The target is a GRAM domain-containing protein from Pseudozyma flocculosa.

Target sequence: MALNWVTLDEMSSRPLPLDDERFLHSVQNAALTLDFSGSAKASYKATGRAFVTSRRVVFLIHPMPPPPPPGAPPPTSLHSLSVPHDHFQNFRYIIPIFSAAYLEAEVFPVTGGGLPQRQTGEPETPKGKLKIWFNEGGGVAFRDAVERAKKEWEEVKAKQADEDALPMLNS

Starting binder sequence: NSFYRLLMRLLYRAKRRLRRDPRLGRLVRALIRQANYYGAGAASPEQLEELYQQFRYVVRQARRARRRRRRR

Structure prediction before any mutation:
């Protein structure tokens, strides 16, 4: 998972696709929070659009500001987030009594991705708590799309592992 | 880093070949900016793979555009 690394396809206002990536579902007017606790504390909030693809969950703020000039420092607020399905774990769909439904998950930063990193002397890389609120509905369909996409990705990984495995003894 | 160096060669070759296509040329330049960012730091294999996958998408769009011109 990396902060502000999503390249846009300007004509479609969508994330620039990965190779053979399928866009499965999207919602507009979603709210996002991302919180890291522990020694490398950080917190992010945004509103915009969320996408489910065959490879990842992507969030883009709306409206997206124009790209910075060459040589400008990267933005410190969340403009985009790209979370591969492997870095999007233990998700739950929550329906509170008096607020919008939301999806929450544990998410994992990559090295050099602009998010909290493991510090010297720390046992583990910090986990993020991601929440996506569906202020205008559509959360059930989004949750179902995430669940299906993650299952399909696990099948792709299992097939690749079988093809790469050598016939070695485990006993 | 050999994978990073290969990716940079591919991106600069594509920049030259697509310079007359306004959309695909802009996308290649955006990918070069991303690649330069990683080259200055310790980019993860996952970030380099993502960038390579986006490069492959651009190549497919260039092939599609060439097929459209041939049908005239």
């Amino acid at each position: 998972m990396a902060l502000n690394w999503v390249t846009l396809d300007e004509m479609s206002s969508r994330p620039l696709p990965l190779d053979d990536e399928r866009f499965l579902h999207s919602v507009q007017n979603a709210a996002l929070t991302l919180d890291f606790s522990g020694s490398a504390k950080a917190s992010y909030k945004a509103t915009g659009r969320a996408f489910v693809t065959s490879r990842r969950v992507v969030f883009l703020i709306h409206p997206m500001p124009p790209p910075p000039p060459p040589g400008a420092p990267p933005p410190t607020s969340l403009h985009s987030l790209s979370v591969p399905h492997d870095h999007f774990q233990n998700f739950r769909y929550i329906i509170p009594i008096f607020s919008a439904a939301y999806l929450e998950a544990e998410v994992f930063p990559v090295t050099g991705g602009g998010l909290p990193q493991r510090q010297t002397g720390e046992p583990e890389t910090p986990k993020g708590k991601l929440k996506i609120w569906f202020n205008e509905g559509g959360g059930v369909a989004f949750r179902d799309a995430v669940e299906r996409a993650k299952k399909e990705w696990e099948e792709v990984k299992a097939k690749q592992a079988d093809e790469d495995a050598l016939p070695m003894l485990n006993s | 880093n050999s994978f990073y160096r290969l990716l940079m060669r591919l991106l600069y070759r594509a920049k030259r070949r697509l310079r007359r296509d306004p959309r695909l040329g802009r996308l290649v330049r955006a990918l070069i900016r991303q690649a330069n960012y990683y080259g200055a730091g310790a980019a993860s294999p996952e970030q380099l793979e993502e960038l390579y996958q986006q490069f492959r998408y651009v190549v497919r769009q260039a092939r599609r555009a060439r097929r459209r011109r041939r049908r005239r």

All structures and effects on binding described here are computed predictions, not laboratory measurements.

## Mutant 1

Gln34Ala + Gln47Glu + Gln54Ile + Arg56Glu ranks about level with the starting binder, which remains the parent sequence. In the parent, Gln34 and Gln54 hydrogen-bond to the backbone of target Trp5 and Leu16, respectively, Gln47 rests on target Val110, and binder Arg56 forms a salt bridge with target Asp19. None of the replacements makes a lasting contact. The binder also docks differently, so the tie does not show that these interactions are dispensable in the original arrangement.

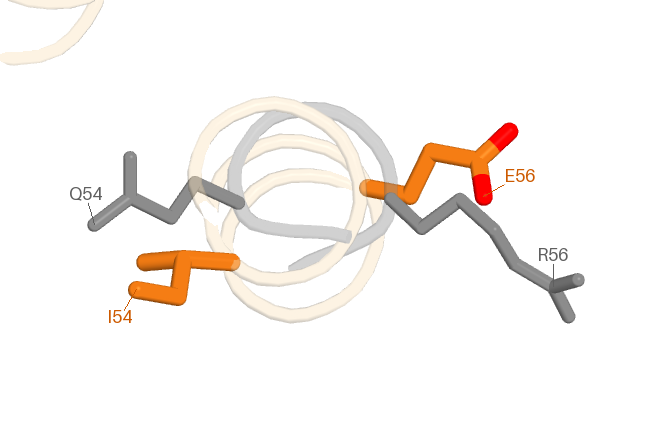
Gln54Ile and Arg56Glu, with the earlier binder overlaid on the new pose, old side chains gray and new ones orange; target residues, blue in these close-ups, are too distant to appear. Dashes in these pictures mark polar contacts in a single prediction; only those that persist from model to model count as bonds in the text.

## Mutant 2

With Leu27Tyr + Gln47Ser, predicted affinity is lower. Tyr27, on the binder's second helix, keeps the leucine's contact with target Leu16 and adds packing and a hydrogen bond to target Asp9. On the third helix, the short Ser47 only grazes target Trp5 and Val110. The lost packing at 47 may outweigh the new hydrogen bond, though neither substitution is tested alone.

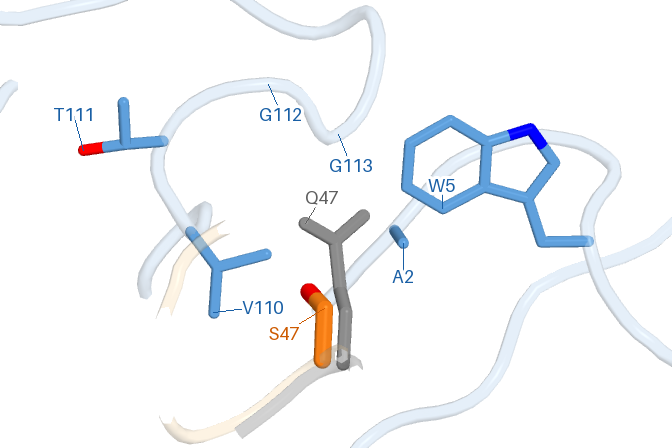
Gln47Ser near target Trp5, Val110, Thr111 and Gly112.

## Mutant 3

Tyr38Ala + Glu50Arg + Gln54Asn + Gln61Glu is computed to be strongly unfavorable. No reliable complex emerges, so only the old contacts offer clues. Binder Tyr38 lies against target Trp5, Glu50 against target Leu18, and Gln54 against target Leu16 and Leu18, while Gln61 has no stable partner. Removing the aromatic ring at 38 and reversing the charge at 50 are both plausible costs.

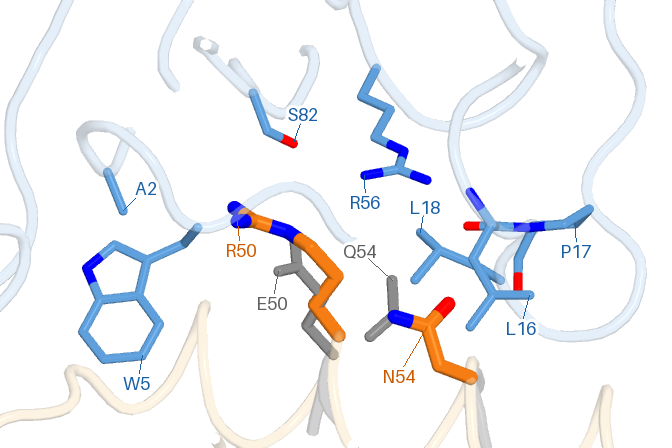
Gln54Asn and Glu50Arg overlaid on the parent's pose, near target Trp5, Leu16, Pro17, Leu18 and Arg56.

## Mutant 4

Tyr38Ser + Tyr57Lys + Arg60Pro ranks far worse, and its placement on the target is uncertain. It removes the binder's aromatic rings from target Trp5 (position 38) and from target Leu16 and Pro17 (position 57). It also gives up the salt bridges from Arg60 to target Asp19 and Asp20. Proline lacks the backbone NH needed for helical hydrogen bonding, so it may distort the third helix as well.

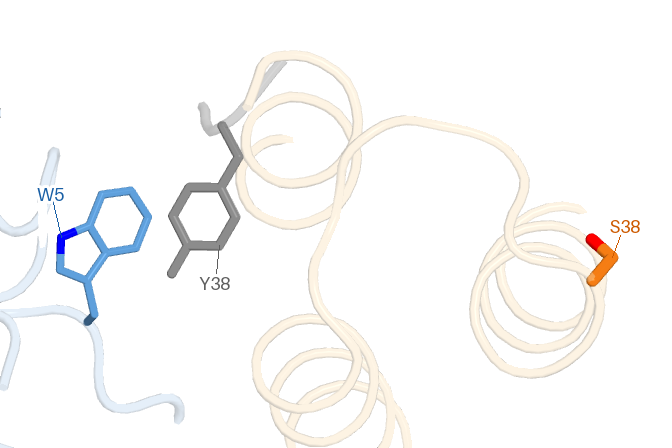
Tyr38Ser overlaid on the parent's pose, beside target Trp5.

## Mutant 5

Tyr37Arg + Glu50His + Gln54Asn is expected to hurt binding badly. The prediction settles on no trustworthy arrangement. In the parent, binder Tyr37 packs against Pro74 in a proline-rich target loop, a surface that probably suits a ring better than a charged group. The other substitutions alter the binder's contacts with target Leu16 and Leu18. Asn54 also appears in mutant 3, but both mutants carry other changes that could account for the decline.

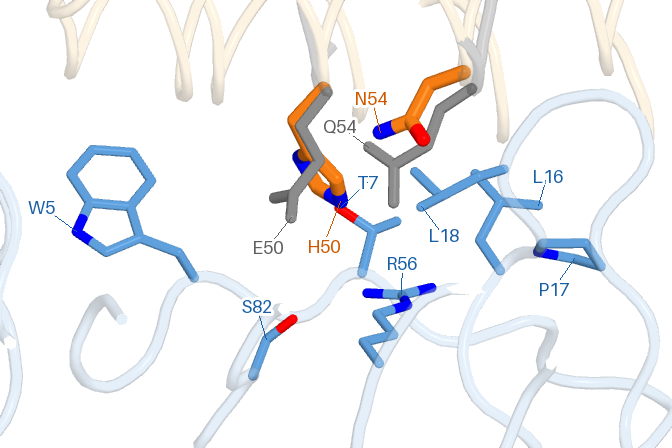
Gln54Asn and Glu50His overlaid on the parent's pose, near target Trp5, Leu16, Pro17 and Leu18.

## Mutant 6

Leu27Phe + Gln47Asn + Glu50Asp leaves predicted affinity essentially unchanged, and the parent stays. Binder Phe27 covers target Asp9 as well as Leu16, and Asp50 still reaches target Leu18. Asn47 moves from target Val110 to Trp5 and hydrogen-bonds to the backbone of target Gly112. Meanwhile, binder Arg33 takes over the salt bridge to target Glu10 from Arg26, which now leans on target Met11. These exchanges appear to balance out.

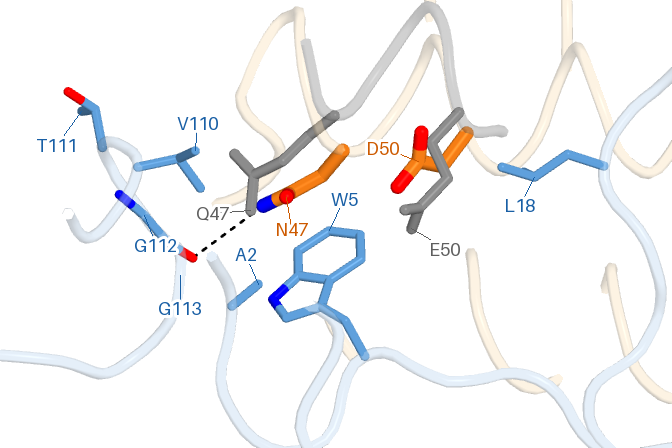
Gln47Asn and Glu50Asp near target Trp5, Leu18, Val110 and Gly112.

## Mutant 7

Leu27Arg + Ala30Thr is computed to be neutral and is not carried forward. Arginine's long hydrocarbon stem lets binder position 27 stay on target Leu16 while its charged tip pairs with target Asp9. Thr30, like the alanine, only brushes the target around Thr7. Elsewhere, binder Gln34 lets go of target Trp5, while binder Tyr38 hydrogen-bonds to that residue's backbone and Glu46 packs against it. An added salt bridge need not improve the interface as a whole.

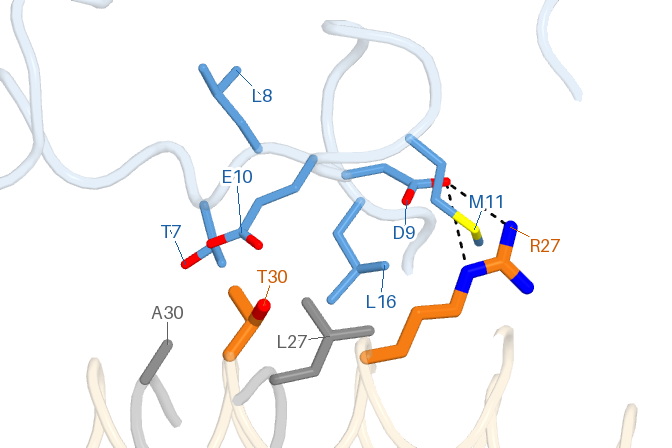
Leu27Arg and Ala30Thr near target Thr7, Asp9, Glu10 and Leu16.

## Mutant 8

For Arg23Leu + Ala42Phe + Gln53Trp + Arg60Tyr, predicted affinity is much lower. No dependable binding mode is found. The binder loses the charges that pair Arg23 with target Asp9, and Arg60 with target Asp19 and Asp20. It also gains bulky rings at loop position 42, near target Thr111, and at 53, whose backbone bonds to that of target Asp19. Lost charge pairing, crowding or both could be responsible.

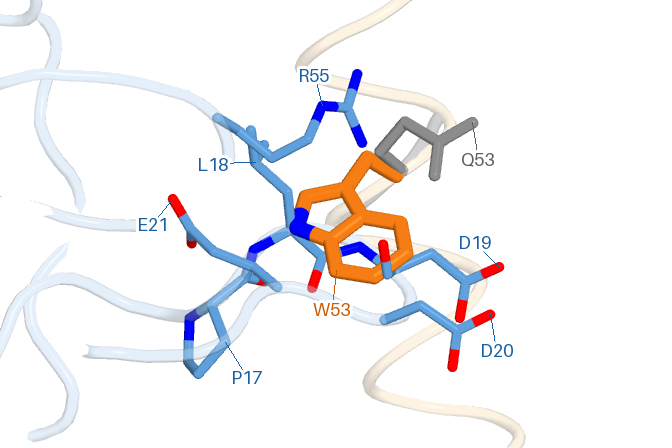
Gln53Trp overlaid on the parent's pose, near target Leu18, Asp19, Asp20 and Arg55.

## Mutant 9

Tyr37Ile + Tyr38Phe + Glu50Gly + Arg60His ranks worse than the parent. Nonpolar packing survives at the former tyrosines: Ile37 meets target Pro68 and Pro74, and Phe38 stays on target Trp5. Gly50, however, scarcely touches target Leu18, and glycine tends to destabilize helices. His60 offers a hydrogen bond to target Asp19 in place of the salt bridges. Binder Gln34 also loses its bond to the target Trp5 backbone, and Gln47 leaves target Val110. Positions 50 and 60 are the likelier sources of the decline.

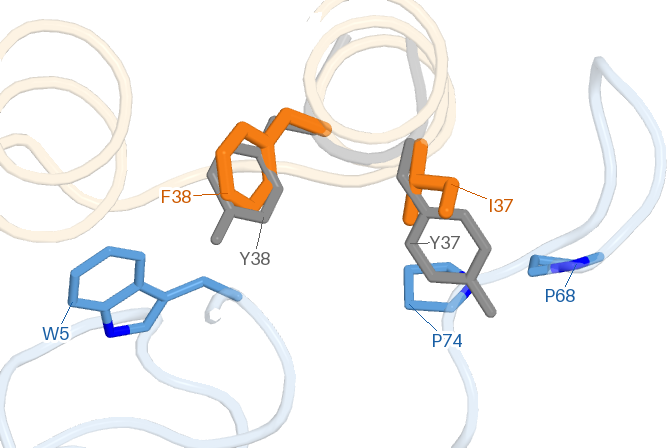
Tyr37Ile and Tyr38Phe near target Trp5, Pro68 and Pro74, with the earlier binder overlaid on the new pose.

## Mutant 10

Ala30Val + Leu31Ser + Gln34Lys + Gln47Leu is expected to hurt binding. Much of the interface nevertheless looks richer. Binder Lys34 keeps the glutamine's interactions with target Trp5 and adds a hydrogen bond to target Thr7, which Val30 still only skims. Leu47 spans target Trp5 and Val110, and binder Glu50 and Leu51 also reach that tryptophan. The clear loss is at 31, where serine no longer contacts target Leu16, suggesting that this hydrophobic pairing matters more than the additions.

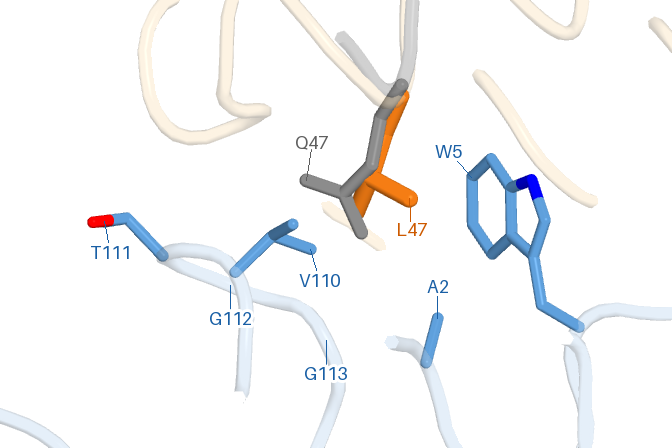
Gln47Leu near target Trp5, Val110, Thr111 and Gly112.

## Mutant 11

With Glu50Gln + Gln53Leu + Gln54Asn, predicted affinity is higher, and this mutant becomes the parent sequence. The shorter Asn54 hydrogen-bonds to the backbone of both target Leu16 and Pro17, where glutamine bonded only to Leu16. Leu53 sets a nonpolar side chain against target Leu18 and preserves the backbone bond to target Asp19. The uncharged Gln50 shifts from target Leu18 to Trp5. Binder Tyr57 and Arg60 now pack against target Asp19, although Tyr37 leaves target Pro74 and Gln47 leaves target Val110.

The third helix seems to fit target residues 16 to 19 more closely. Credit belongs to the combination, since Asn54 also occurs in the poorly ranked mutants 3 and 5.

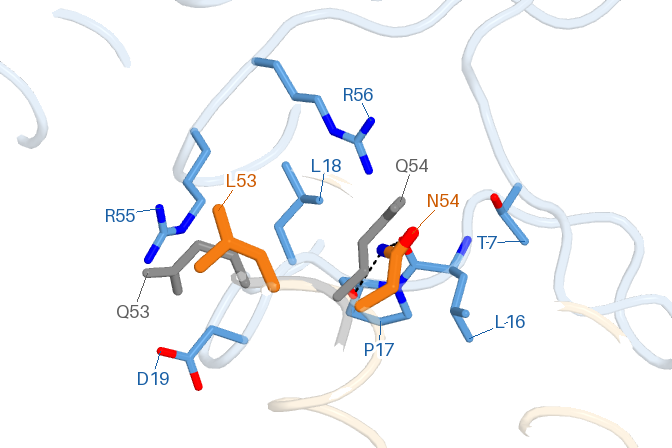
Gln54Asn and Gln53Leu near target Leu16, Pro17, Leu18 and Asp19.

## Mutant 12

Arg23His + Asn54Ala + Arg56Ala is computed to be unfavorable relative to the new parent. Each substitution removes a polar interaction. Binder His23 hardly reaches target Asp9, Ala54 has no side-chain amide to bond with the backbone of target Leu16 and Pro17, and Ala56 touches target Asp19 without forming a salt bridge. A new hydrogen bond from binder Gln47 to the target Gly112 backbone apparently does not compensate.

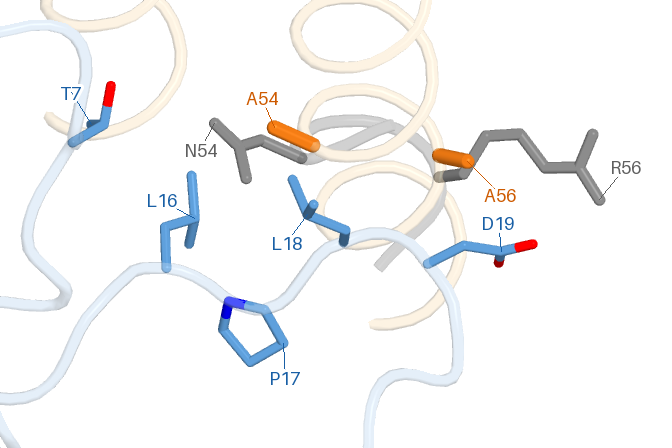
Asn54Ala and Arg56Ala near target Leu16, Pro17, Leu18 and Asp19.

## Mutant 13

Arg23Lys + Leu27Met + Leu31Gln + Asn54Phe ranks much worse, with no convincing model of the complex. In the parent, binder Leu27, Leu31 and Asn54 all converge on target Leu16. Lys23 keeps the charge facing target Asp9 and Met27 stays nonpolar, so the other substitutions look more disruptive. Gln31 puts a polar group into a hydrophobic contact, and Phe54 replaces a small hydrogen-bonding amide with a large ring.

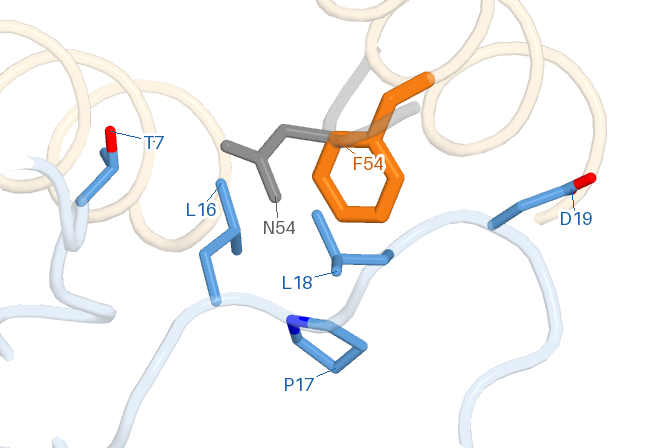
Asn54Phe overlaid on the parent's pose, near target Thr7, Leu16, Pro17 and Leu18.

## Mutant 14

Gly25Phe + Glu46Ala makes no appreciable difference to predicted affinity, so the parent is retained. Binder position 25 has no persistent target contact as either glycine or phenylalanine. At the start of the third helix, Ala46 packs against target Trp5 just as the glutamate does, which suggests that this contact does not need a negative charge.

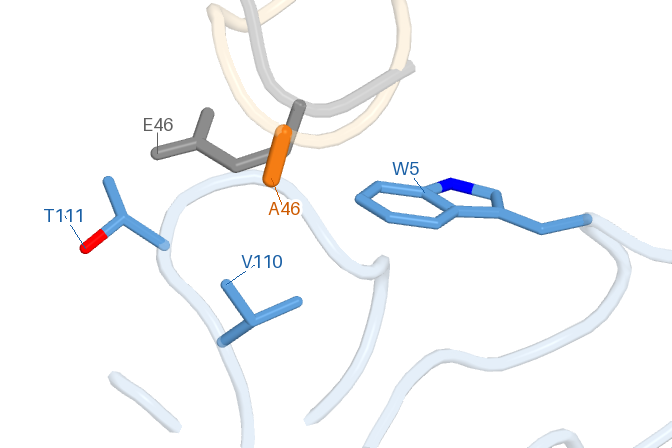
Glu46Ala near target Trp5, Val110 and Thr111.

## Mutant 15

Predicted affinity is lower for Gln47Pro + Gln50Glu + Leu53Gln + Asn54Gln, which reverses the substitutions of mutant 11 and adds a proline. The binder shifts on the target. Gln54 loses the bond to the target Pro17 backbone, and binder Tyr57 and Arg60 stop packing against target Asp19. There are gains too: Pro47 touches target Trp5 and Val110, and Glu50 forms a salt bridge with the target's Arg56 and a hydrogen bond with its Ser82. The result supports the trio from mutant 11, although the proline may contribute to the decline.

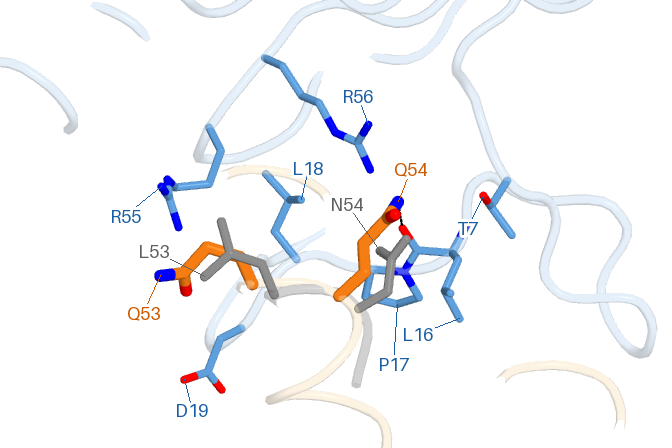
Asn54Gln and Leu53Gln near target Leu16, Pro17, Leu18 and Asp19.

## Mutant 16

Leu31Tyr + Tyr37Leu + Glu46Val is expected to hurt binding severely. The model cannot place this binder with confidence. In the parent, Leu31 sits against target Thr7 and Leu16, Tyr37 against target Pro68, and Glu46 against target Trp5. Tyrosine may be too large for position 31, where serine and glutamine also accompany worse rankings. Valine is a relatively poor helix former and could add a cost at 46.

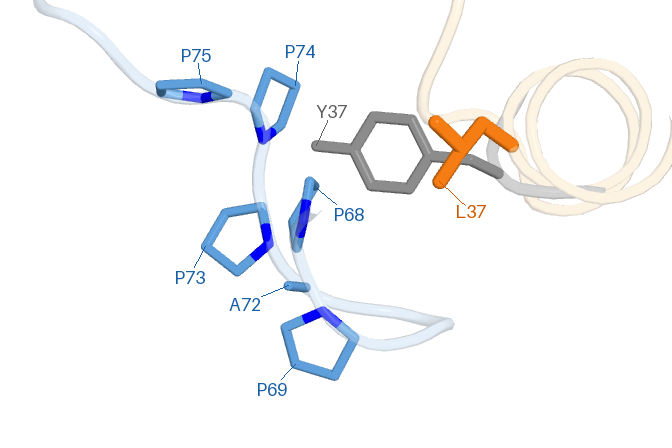
Tyr37Leu overlaid on the parent's pose, near target Pro68, Pro73, Pro74 and Pro75.

## Mutant 17

Ser2Pro + Phe3Arg + Arg26Ser + Tyr37Leu ranks better and is carried forward as the parent sequence. The contacts do not explain why. Binder positions 2 and 3, on the first helix, have no regular target partner before or after. Ser26 gives up the arginine's contact with target Met11, and Leu37 only grazes target Pro68. Since Leu37 is tolerated here, the decline in mutant 16 more probably comes from Tyr31 or Val46.

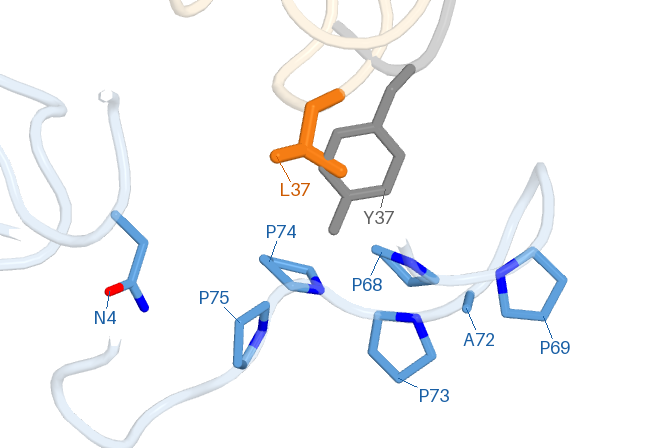
Tyr37Leu near target Asn4, Pro68, Pro73 and Pro74.

## Mutant 18

Glu46Ala + Gln47Phe is computed to be favorable, and both substitutions are kept. Binder position 46 moves from target Val110 to Trp5. Phe47 loses the backbone hydrogen bond that Gln47 makes with that tryptophan but brings an aromatic ring against it. Binder Ser44 joins the packing on target Trp5, and Tyr38 gains a hydrogen bond to the target Asn4 backbone. A more complete enclosure of the large indole ring is a plausible explanation. Ala46 appears in the neutral mutant 14, which points toward Phe47, but the background differs and the pair may act together.

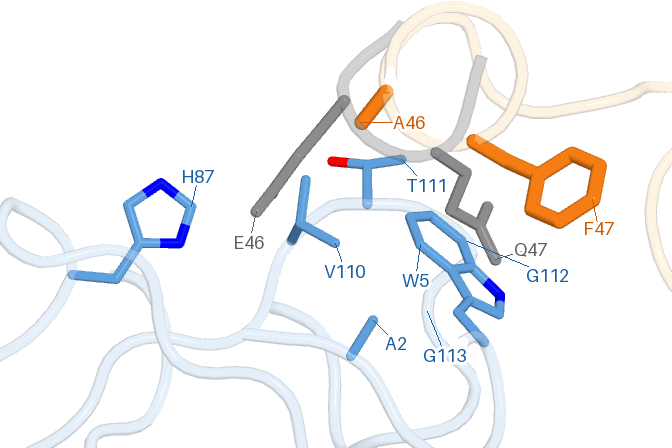
Gln47Phe and Glu46Ala near target Trp5, Val110, Thr111 and Gly112.

## The resulting design

Mutant 18 is the best design overall, ranking far above the starting binder with a confidently predicted interface. It carries Ser2Pro + Phe3Arg + Arg26Ser + Tyr37Leu + Glu46Ala + Gln47Phe + Glu50Gln + Gln53Leu + Gln54Asn.

Final binder sequence: NPRYRLLMRLLYRAKRRLRRDPRLGSLVRALIRQANLYGAGAASPAFLEQLYLNFRYVVRQARRARRRRRRR

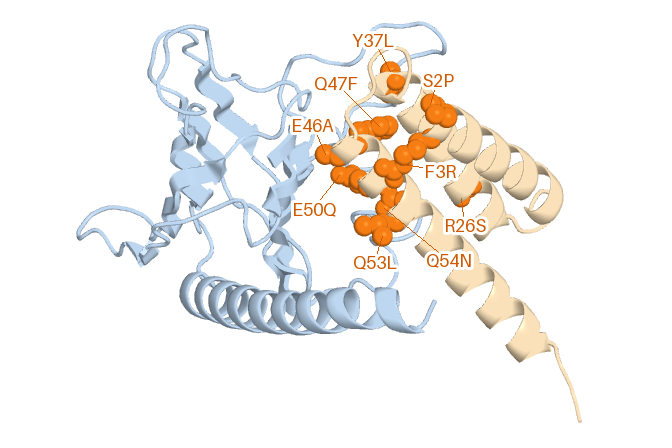
The whole final complex, with the target pale blue, the binder pale orange and side chains that differ from the start shown as orange spheres.

## What this target wants from a binder

The predictions favor a binder whose second and third helices cover a site made mostly of loops. Around target Trp5, they favor aromatic rings at binder positions 38 and 47, with small Ser44 and Ala46 alongside. At target Leu16 and Leu18, they favor Leu31, Leu53 and Tyr57, together with a side chain at 27 long enough to pack, as leucine, phenylalanine and arginine all do. Leu37 suffices against target Pro68 and Pro74.

Exposed target backbone is met by binder amides: Gln34 at Asn4 and Trp5, Gln50 at Trp5, and Asn54 at Leu16 and Pro17. Asn54 is favored in the company of Gln50 and Leu53. The target's acidic residues pair with binder arginines, Arg23 with Asp9, Arg33 with Glu10, and Arg56 and Arg60 with Asp19.

The predictions argue against polar or bulkier replacements for binder Leu31, small residues at 38, alanine or phenylalanine at 54, and the loss of Arg23 or Arg60. Because every mutant combines substitutions, these preferences are inferences from the overall pattern.